The starting design is a 70-residue minibinder with two helices, which sits against the helices, strands and loops of a lipoprotein SmpA/OmlA domain-containing protein from the Telluria group.

Target sequence: MMRKLTAILLAGALLTACGMPQIHHTQLTALDKGLAPPDVVARLKLEPSVIHNAQADGRTFEFYQYRMNNGMQTDQYLIVFEGAKLVYWGYLDELRKHPDKALAAAAGQVASAVLAVR

Starting binder: NKLYIIYIFIYINIKTIKKNKKDLKIFDKQAKEQGMSKKGRKRERKNYIISMLMMLLKQILLQIIIIELL

A model of the two together, with the target as the first chain:
């Protein structure tokens, strides 16, 4: 009785552990540079929470924002497209200081909107 | 009966660990190719390892639950 009740409670807790829609770091190995936005969504199996656009140095970037969960905490995460092709992904603060200055500038332009998302 | 199910689960866990090691190498390569800072790569790698361990823990907990229900 006690062992089966404990097992049922553990199973229930595991099934209810999912909160808001989110991705996990282990899904990132399915991504390859050059993927189109629909292909990225298909491989992550989730639509972005927010889509941002920015232009810097004559280049246009599209940012797909996701909730990223490592099993312990959730952070905002960005998937970056240029010319409808996947070029980068990472956290906002890393993208803002990225060696590609146009990307870093574009990330800076969307930073307030990214941080405003819960 | 429980014993051979436990052996099957141990085999599955070993396969999962081997797959996770391969995937971590892919992840490390991808992070370098993106031009991330050294601190950024360490953060990404740490979070990736945590994600892999948490998924493995869930797998093991589900296996224990299945054994208890048998």
């Amino acid at each position: 009785m006690m062992r089966k009740l404990t097992a049922i409670l553990l199973a229930g807790a595991l099934l209810t552990a999912c909160g808001m829609p989110q991705i996990h770091h282990t899904q990132l190995t399915a991504l390859d540079k050059g993927l189109a936005p629909p292909d990225v969504v298909a491989r992550l199996k989730l639509e972005p929470s927010v889509i941002h656009n920015a232009q810097a140095d004559g280049r246009t970037f599209e940012f797909y924002q996701y909730r990223m969960n490592n099993g312990m905490q959730t952070d905002q995460y960005l998937i970056v497209f240029e010319g409808a092709k996947l070029v980068y992904w990472g956290y906002l603060d890393e993208l803002r200081k990225h060696p590609d200055k146009a990307l870093a500038a574009a990330a800076g332009q969307v930073a307030s909107a990214v941080l405003a998302v819960r | 009966n429980k014993l051979y199910i436990i052996y099957i689960f141990i085999y599955i866990n070993i396969k999962t660990i081997k797959k996770n090691k391969k995937d971590l190498k892919i992840f490390d390569k991808q992070a370098k190719e993106q031009g991330m800072s050294k601190k950024g790569r360490k953060r990404e790698r740490k979070n990736y390892i945590i994600s892999m361990l948490m998924m493995l823990l869930k797998q093991i907990l589900l296996q224990i639950i299945i054994i208890e229900l048998l």

The binder's first helix lies along target T29, L31, Y88 and W89. Its second runs past target Y91, H25 and the N70 loop, ending beside the target's N-terminal helix. Every structure and binding change here is computed, with none confirmed by measurement.

Each variant mutates the template, meaning the best binder so far, which at first is the starting design.

## Q34R

Binder Q34, in the first helix, rests on target Y88 and W89 and hydrogen-bonds to the W89 backbone. Does Q34R strengthen binding?

Prediction: No, binding stays about the same. Arginine keeps those contacts and adds a hydrogen bond to target Y77, but the backbone bond to target H98 disappears. Gains and losses may cancel, and the template stays.

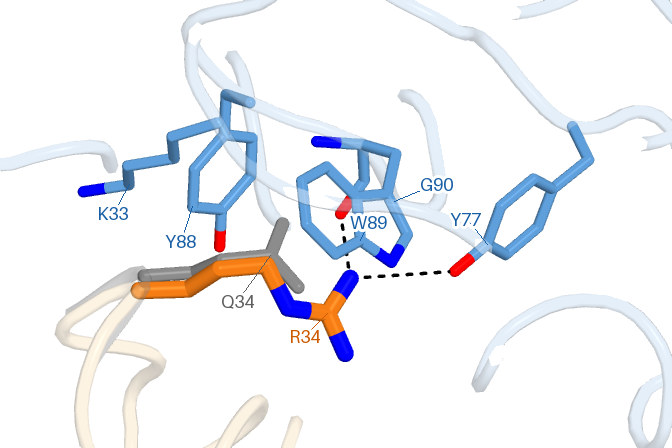
Q34R near target Y77, Y88 and W89, with the old side chain gray, the new one orange and target residues blue. In every panel, a dashed line is a polar contact in that particular model; some don't hold up in repeat predictions, and the text doesn't count them.

## L61I+I65V

Late in the binder's second helix, L61 has no lasting partner, while I65 sits against target A7, L10 and A11. Is L61I+I65V an improvement over the template?

Prediction: No, it's on par, and is not kept. The new isoleucine grazes target L14, and the shorter valine retains only target A7, suggesting that snug packing here matters little.

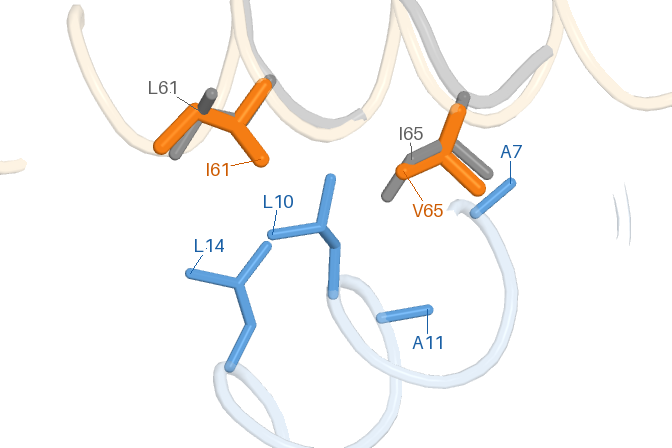
L61I and I65V beside target A7, L10, A11 and L14.

## E44D+M54S+L62F

In the second helix, binder E44 hydrogen-bonds to target Y77 and leans on target Y91. Binder M54 meets target G71, while binder L62 has no stable contact. What's the binding verdict on E44D+M54S+L62F?

Prediction: Unfavorable, with much weaker binding. The variant cannot be placed reliably on the target. Aspartate may be too short to reach target Y77, though any of the three mutations could contribute.

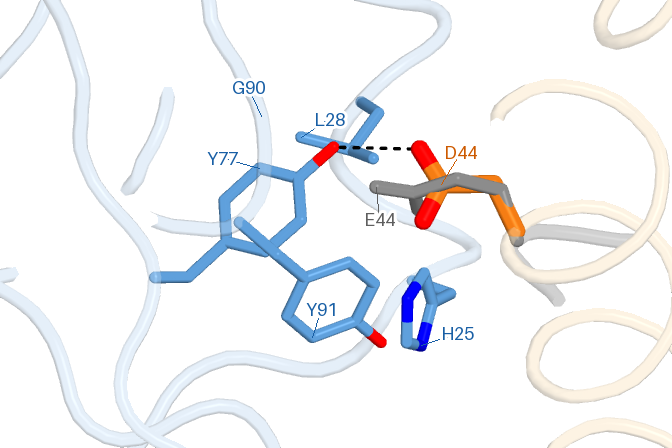
E44D among target H25, Y77 and Y91.

## E33T

Binder E33, in the first helix, only brushes target K33. Is binding gained or reduced with E33T?

Prediction: Neither; it's essentially unchanged. The threonine's backbone hydrogen-bonds to target K33, but the side chain seems to add little, and the template keeps glutamate.

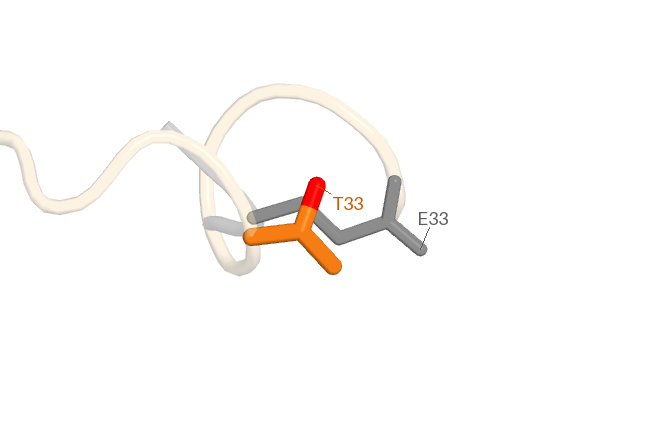
E33T, with no target residue near enough to draw.

## Q34W+G35A+E68F

Binder Q34 bonds to the target's W89 backbone, and the loop glycine after it skims target H98 and P99. Binder E68 forms a salt bridge with target R3. Does Q34W+G35A+E68F strengthen binding?

Prediction: No, binding gets weaker, and the bound arrangement is uncertain. Tryptophan may crowd the strand, alanine may restrict the loop, and phenylalanine cannot form a salt bridge. Their effects can't be separated here.

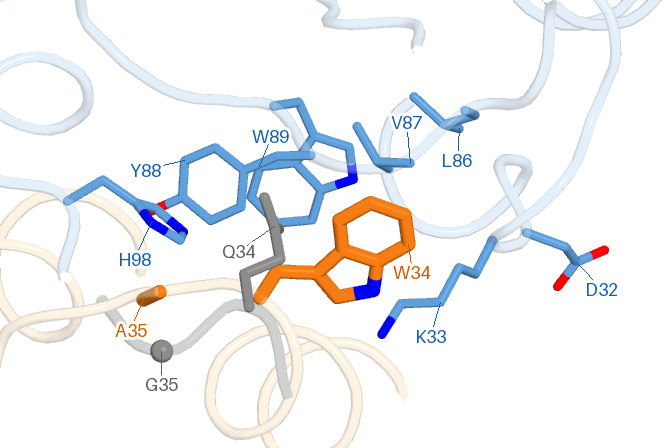
Q34W and G35A near target Y88, W89 and H98.

## R43Y

Binder R43, early in the second helix, lies against target Y91 and forms a salt bridge with target D93. Is R43Y an improvement over the template?

Prediction: No, it's a step backward. No dependable complex emerges, but losing the positive charge that pairs with the aspartate is a likely cause.

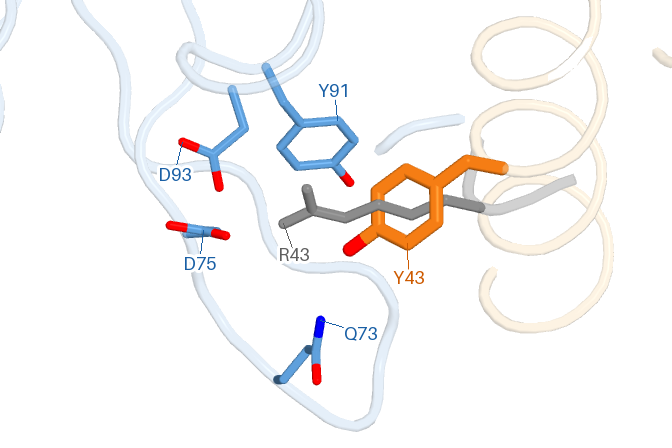
R43Y beside target D75, Y91 and D93.

## S37Y+R43H

Binder S37, in the connecting loop, hydrogen-bonds to target E94, next to the aspartate that binder R43 engages. What's the binding verdict on S37Y+R43H?

Prediction: Unfavorable, with far weaker binding and no clear placement. Histidine is shorter than arginine and mostly neutral, so it probably suits this acidic patch poorly. The bulky tyrosine may add to the cost.

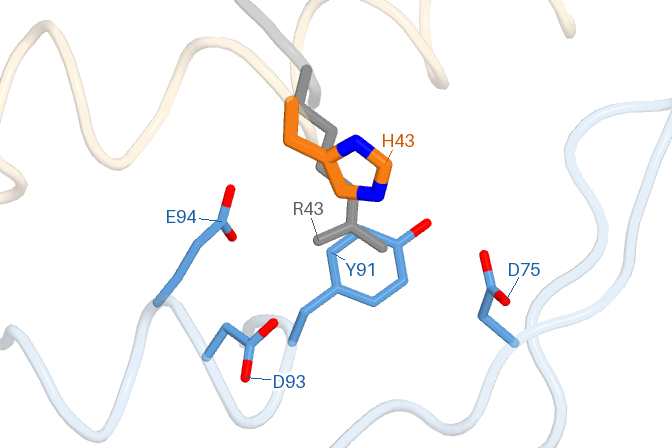
R43H near target Y91, D93 and E94.

## R43N+L61P+E68P

Binder R43 and E68 pair with target D93 and R3 respectively, while binder L61 makes no regular contact. Is binding gained or reduced with R43N+L61P+E68P?

Prediction: Reduced, by a lot. The new contacts are unresolved, but neither salt bridge can survive these substitutions. Prolines also interrupt backbone hydrogen bonding and may distort the second helix.

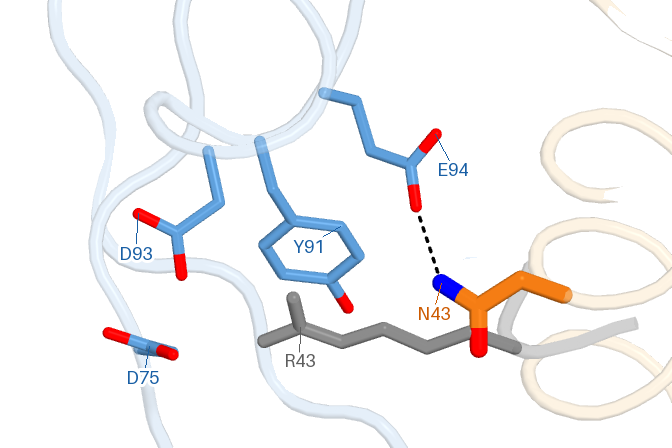
R43N with target D75, Y91, D93 and E94.

## N47S

Binder N47, in the second helix, rests on target H25 and hydrogen-bonds to target N70 and Y91. Does N47S strengthen binding?

Prediction: No, binding gets weaker. The binder's position becomes doubtful. Asparagine's amide can bridge two partners, and serine's shorter side chain probably cannot span the same gap.

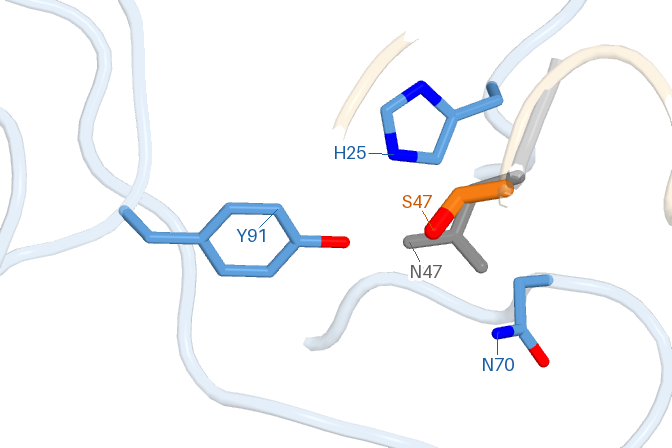
N47S among target H25, N70 and Y91.

## G40F

Binder G40, near the start of the second helix, makes only glancing contact with target E94. Is G40F an improvement over the template?

Prediction: No, it's a large step backward, with no trustworthy bound structure. A rigid, nonpolar ring may fit badly beside the target's backbone and acidic side chains.

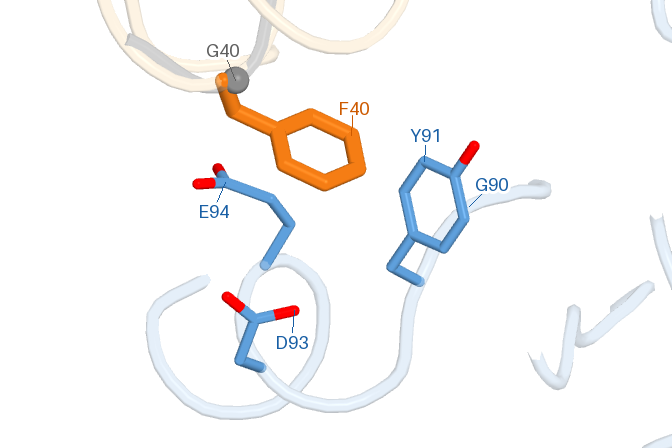
G40F laid onto the template's pose, near target G90, Y91, D93 and E94.

## E33F+I65Q

Binder E33 grazes target K33, and binder I65 covers target A7, L10 and A11. What's the binding verdict on E33F+I65Q?

Prediction: Unfavorable, with weaker binding. Both positions have tolerated other substitutions, and without a reliable structure, the contacts don't explain this loss.

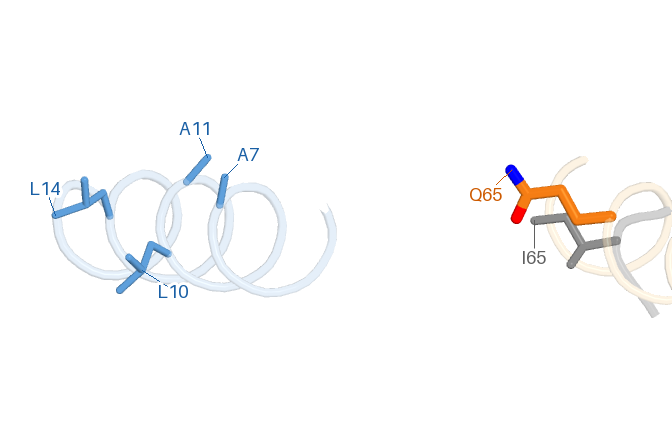
I65Q beside target A7, L10, A11 and L14.

## E44L

Binder E44 nestles against target Y77 and Y91, hydrogen-bonding to the former. Is binding gained or reduced with E44L?

Prediction: Reduced. How the variant sits is unclear, but leucine's side chain cannot accept a hydrogen bond. This site seems to need a polar partner despite its aromatic rings.

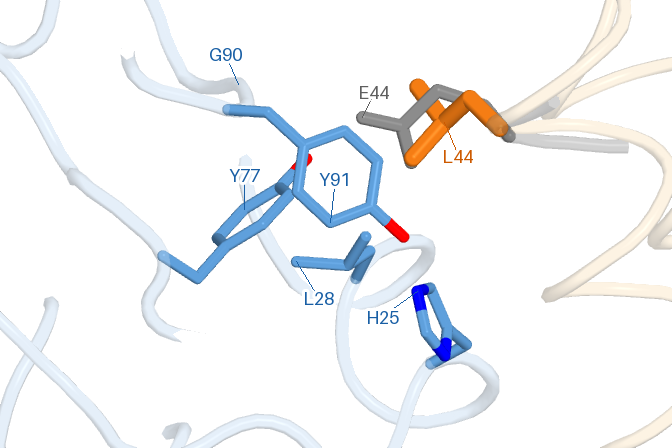
E44L near target H25, L28, Y77 and Y91.

## Q34M+R43V+Y48K

Binder Q34 bonds to target W89, and binder R43 to target D93. In the second helix, binder Y48 lies across target H25, T26 and T29. Does Q34M+R43V+Y48K strengthen binding?

Prediction: No, binding gets much weaker, and no convincing fit appears. The mutations remove an amide and a salt bridge while putting a charge into a packed site, so the damage may be shared.

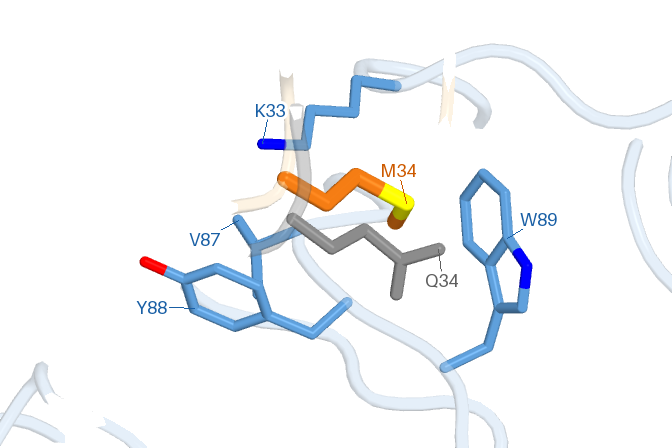
Q34M overlaid on the template's pose, beside target K33, V87, Y88 and W89.

## K39N+E44Y+L69I

At opposite ends of the second helix, binder K39 brushes target E94, and binder L69 skims target K4 and A7. Between them, binder E44 bonds to target Y77. Is K39N+E44Y+L69I an improvement over the template?

Prediction: No, it's a step backward, with an ill-defined interface. Losing the glutamate is a plausible cause, given E44L, though this variant doesn't isolate it.

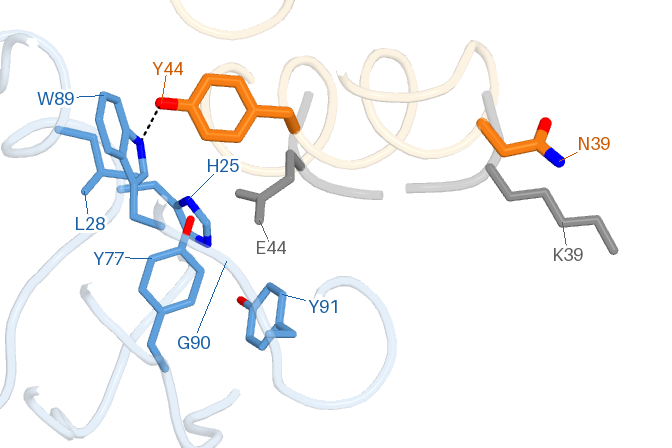
E44Y and K39N with target H25, Y77, W89 and Y91.

## Y48L

The template is still the starting design, whose Y48 presses against target H25, T26 and T29. What's the binding verdict on Y48L?

Prediction: Favorable, with much stronger binding. Leucine keeps the packing against target H25 and T26, and contacts appear elsewhere. Binder D23 meets target T29, binder Q30 hydrogen-bonds to the target's L28 backbone, and binder E44 gains a hydrogen bond to target H25.

The smaller hydrophobic side chain probably lets both binder helices settle against this short target helix, bringing existing polar groups within reach of new partners. This variant becomes the template.

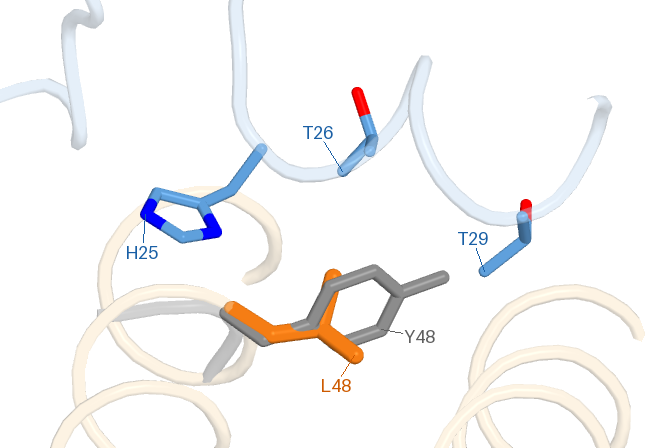
Y48L against target H25, T26 and T29.

## I65M+L69Q+L70Q

In this template, binder I65 and L69 lie on a hydrophobic stretch from target A7 to A11, while binder L70 just reaches target K4. Is binding gained or reduced with I65M+L69Q+L70Q?

Prediction: Neither; it's about the same, so the template stands. None of the new residues holds a lasting contact. Shedding this packing at no clear cost suggests that the binder's tail contributes little.

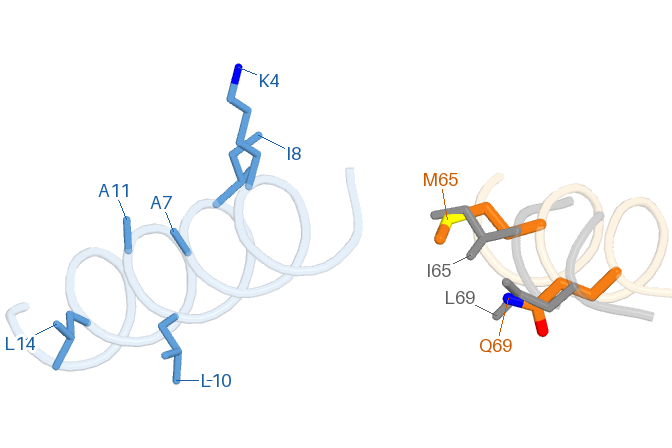
I65M and L69Q near target K4, A7, I8 and A11.

## D23M+G40Q

Binder D23, in the first helix, touches target T29, and binder G40 sits at the edge of target E94's reach. Does D23M+G40Q strengthen binding?

Prediction: Yes, it strengthens binding. Methionine spreads over target T26 and T29, while glutamine lies along target E94 and hydrogen-bonds to the target's W89 backbone. Binder M36 now meets target W89, and binder R43 adds a salt bridge to target E94. In exchange, binder S37 loses its bond to that glutamate, and binder E44 leaves target Y91.

A flexible, polar glutamine may use space that phenylalanine could not, and methionine may extend the packing around binder L48. Neither can be credited alone, and both join the template.

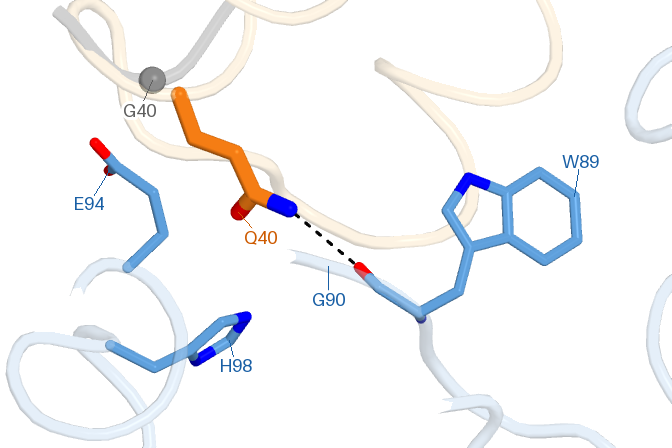
G40Q beside target W89, G90, E94 and H98.

## R43D+L48E

Binder R43 now pairs with target D93 and E94, and binder L48 rests on target H25 and T26. Is R43D+L48E an improvement over the template?

Prediction: No, it's a big step backward, leaving no credible placement. Aspartate probably repels the acidic patch, and burying glutamate in leucine's place is likely costly too.

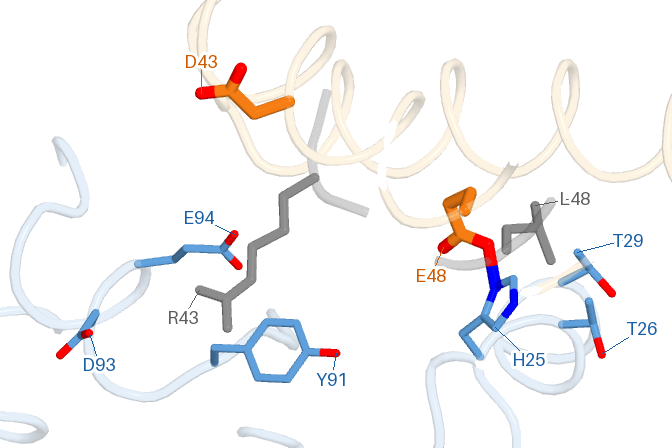
R43D and L48E with target H25, T26, Y91, D93 and E94.

## G35E+K42R+I50R

Binder G35 lightly touches target H98 and P99, and binder K42 has no consistent partner. Binder I50, in the second helix, leans on the target loop at G71 and M72. What's the binding verdict on G35E+K42R+I50R?

Prediction: Favorable, with stronger binding. Binder R50 keeps the loop packing and adds a hydrogen bond to the target's N70 backbone, as suits a long side chain with a polar tip. Binder E35 and R42 make no persistent contact, so I50R is the likeliest contributor, though it is never tested alone. All three are carried forward.

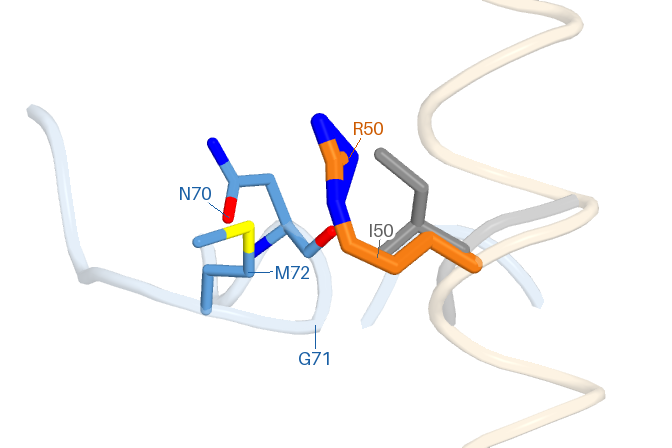
I50R beside target N70, G71 and M72.

## What this target wants

The best design overall carries D23M+G35E+G40Q+K42R+Y48L+I50R. It is predicted to bind far better than the start, and its interface is modelled with confidence.

Final binder: NKLYIIYIFIYINIKTIKKNKKMLKIFDKQAKEQEMSKKQRRRERKNLIRSMLMMLLKQILLQIIIIELL

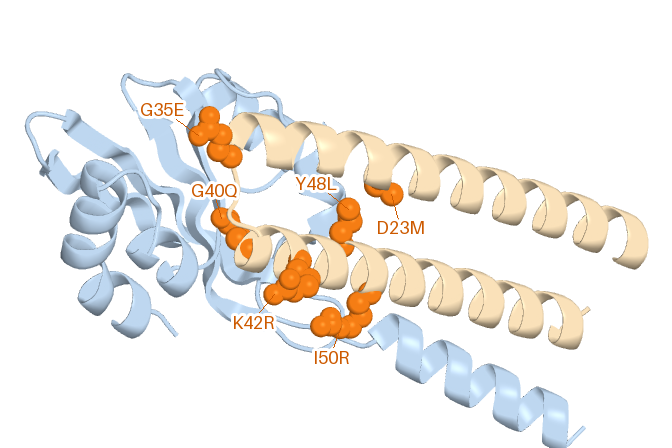
The whole final complex, with the target pale blue, the binder pale orange and side chains that differ from the start as orange spheres.

The predictions favor a polar center on the binder's second helix: arginine at 43 for target D93 and E94, glutamate at 44 for target H25 and Y77, and asparagine at 47 for target N70 and Y91. Every variant that replaces one of these has weaker computed binding.

Beside that center, they favor nonaromatic hydrophobic side chains against target H25, T26 and T29. Leucine at binder position 48 is the clearest gain, and methionine at 23 may complement it.

The target's exposed backbone appears to suit long hydrogen-bond donors. Binder Q30 reaches target L28 and L31, binder Q34 and Q40 reach target W89, and binder R50 reaches target N70, though the evidence for binder positions 40 and 50 comes from combined mutations.

The predictions argue against removing or reversing the charge at binder position 43, replacing the glutamate at 44, shortening 47 or putting phenylalanine at 40. Charges at 48 and prolines in the second helix also look risky, although they appear only alongside other mutations. Packing against the target's N-terminal helix seems largely dispensable.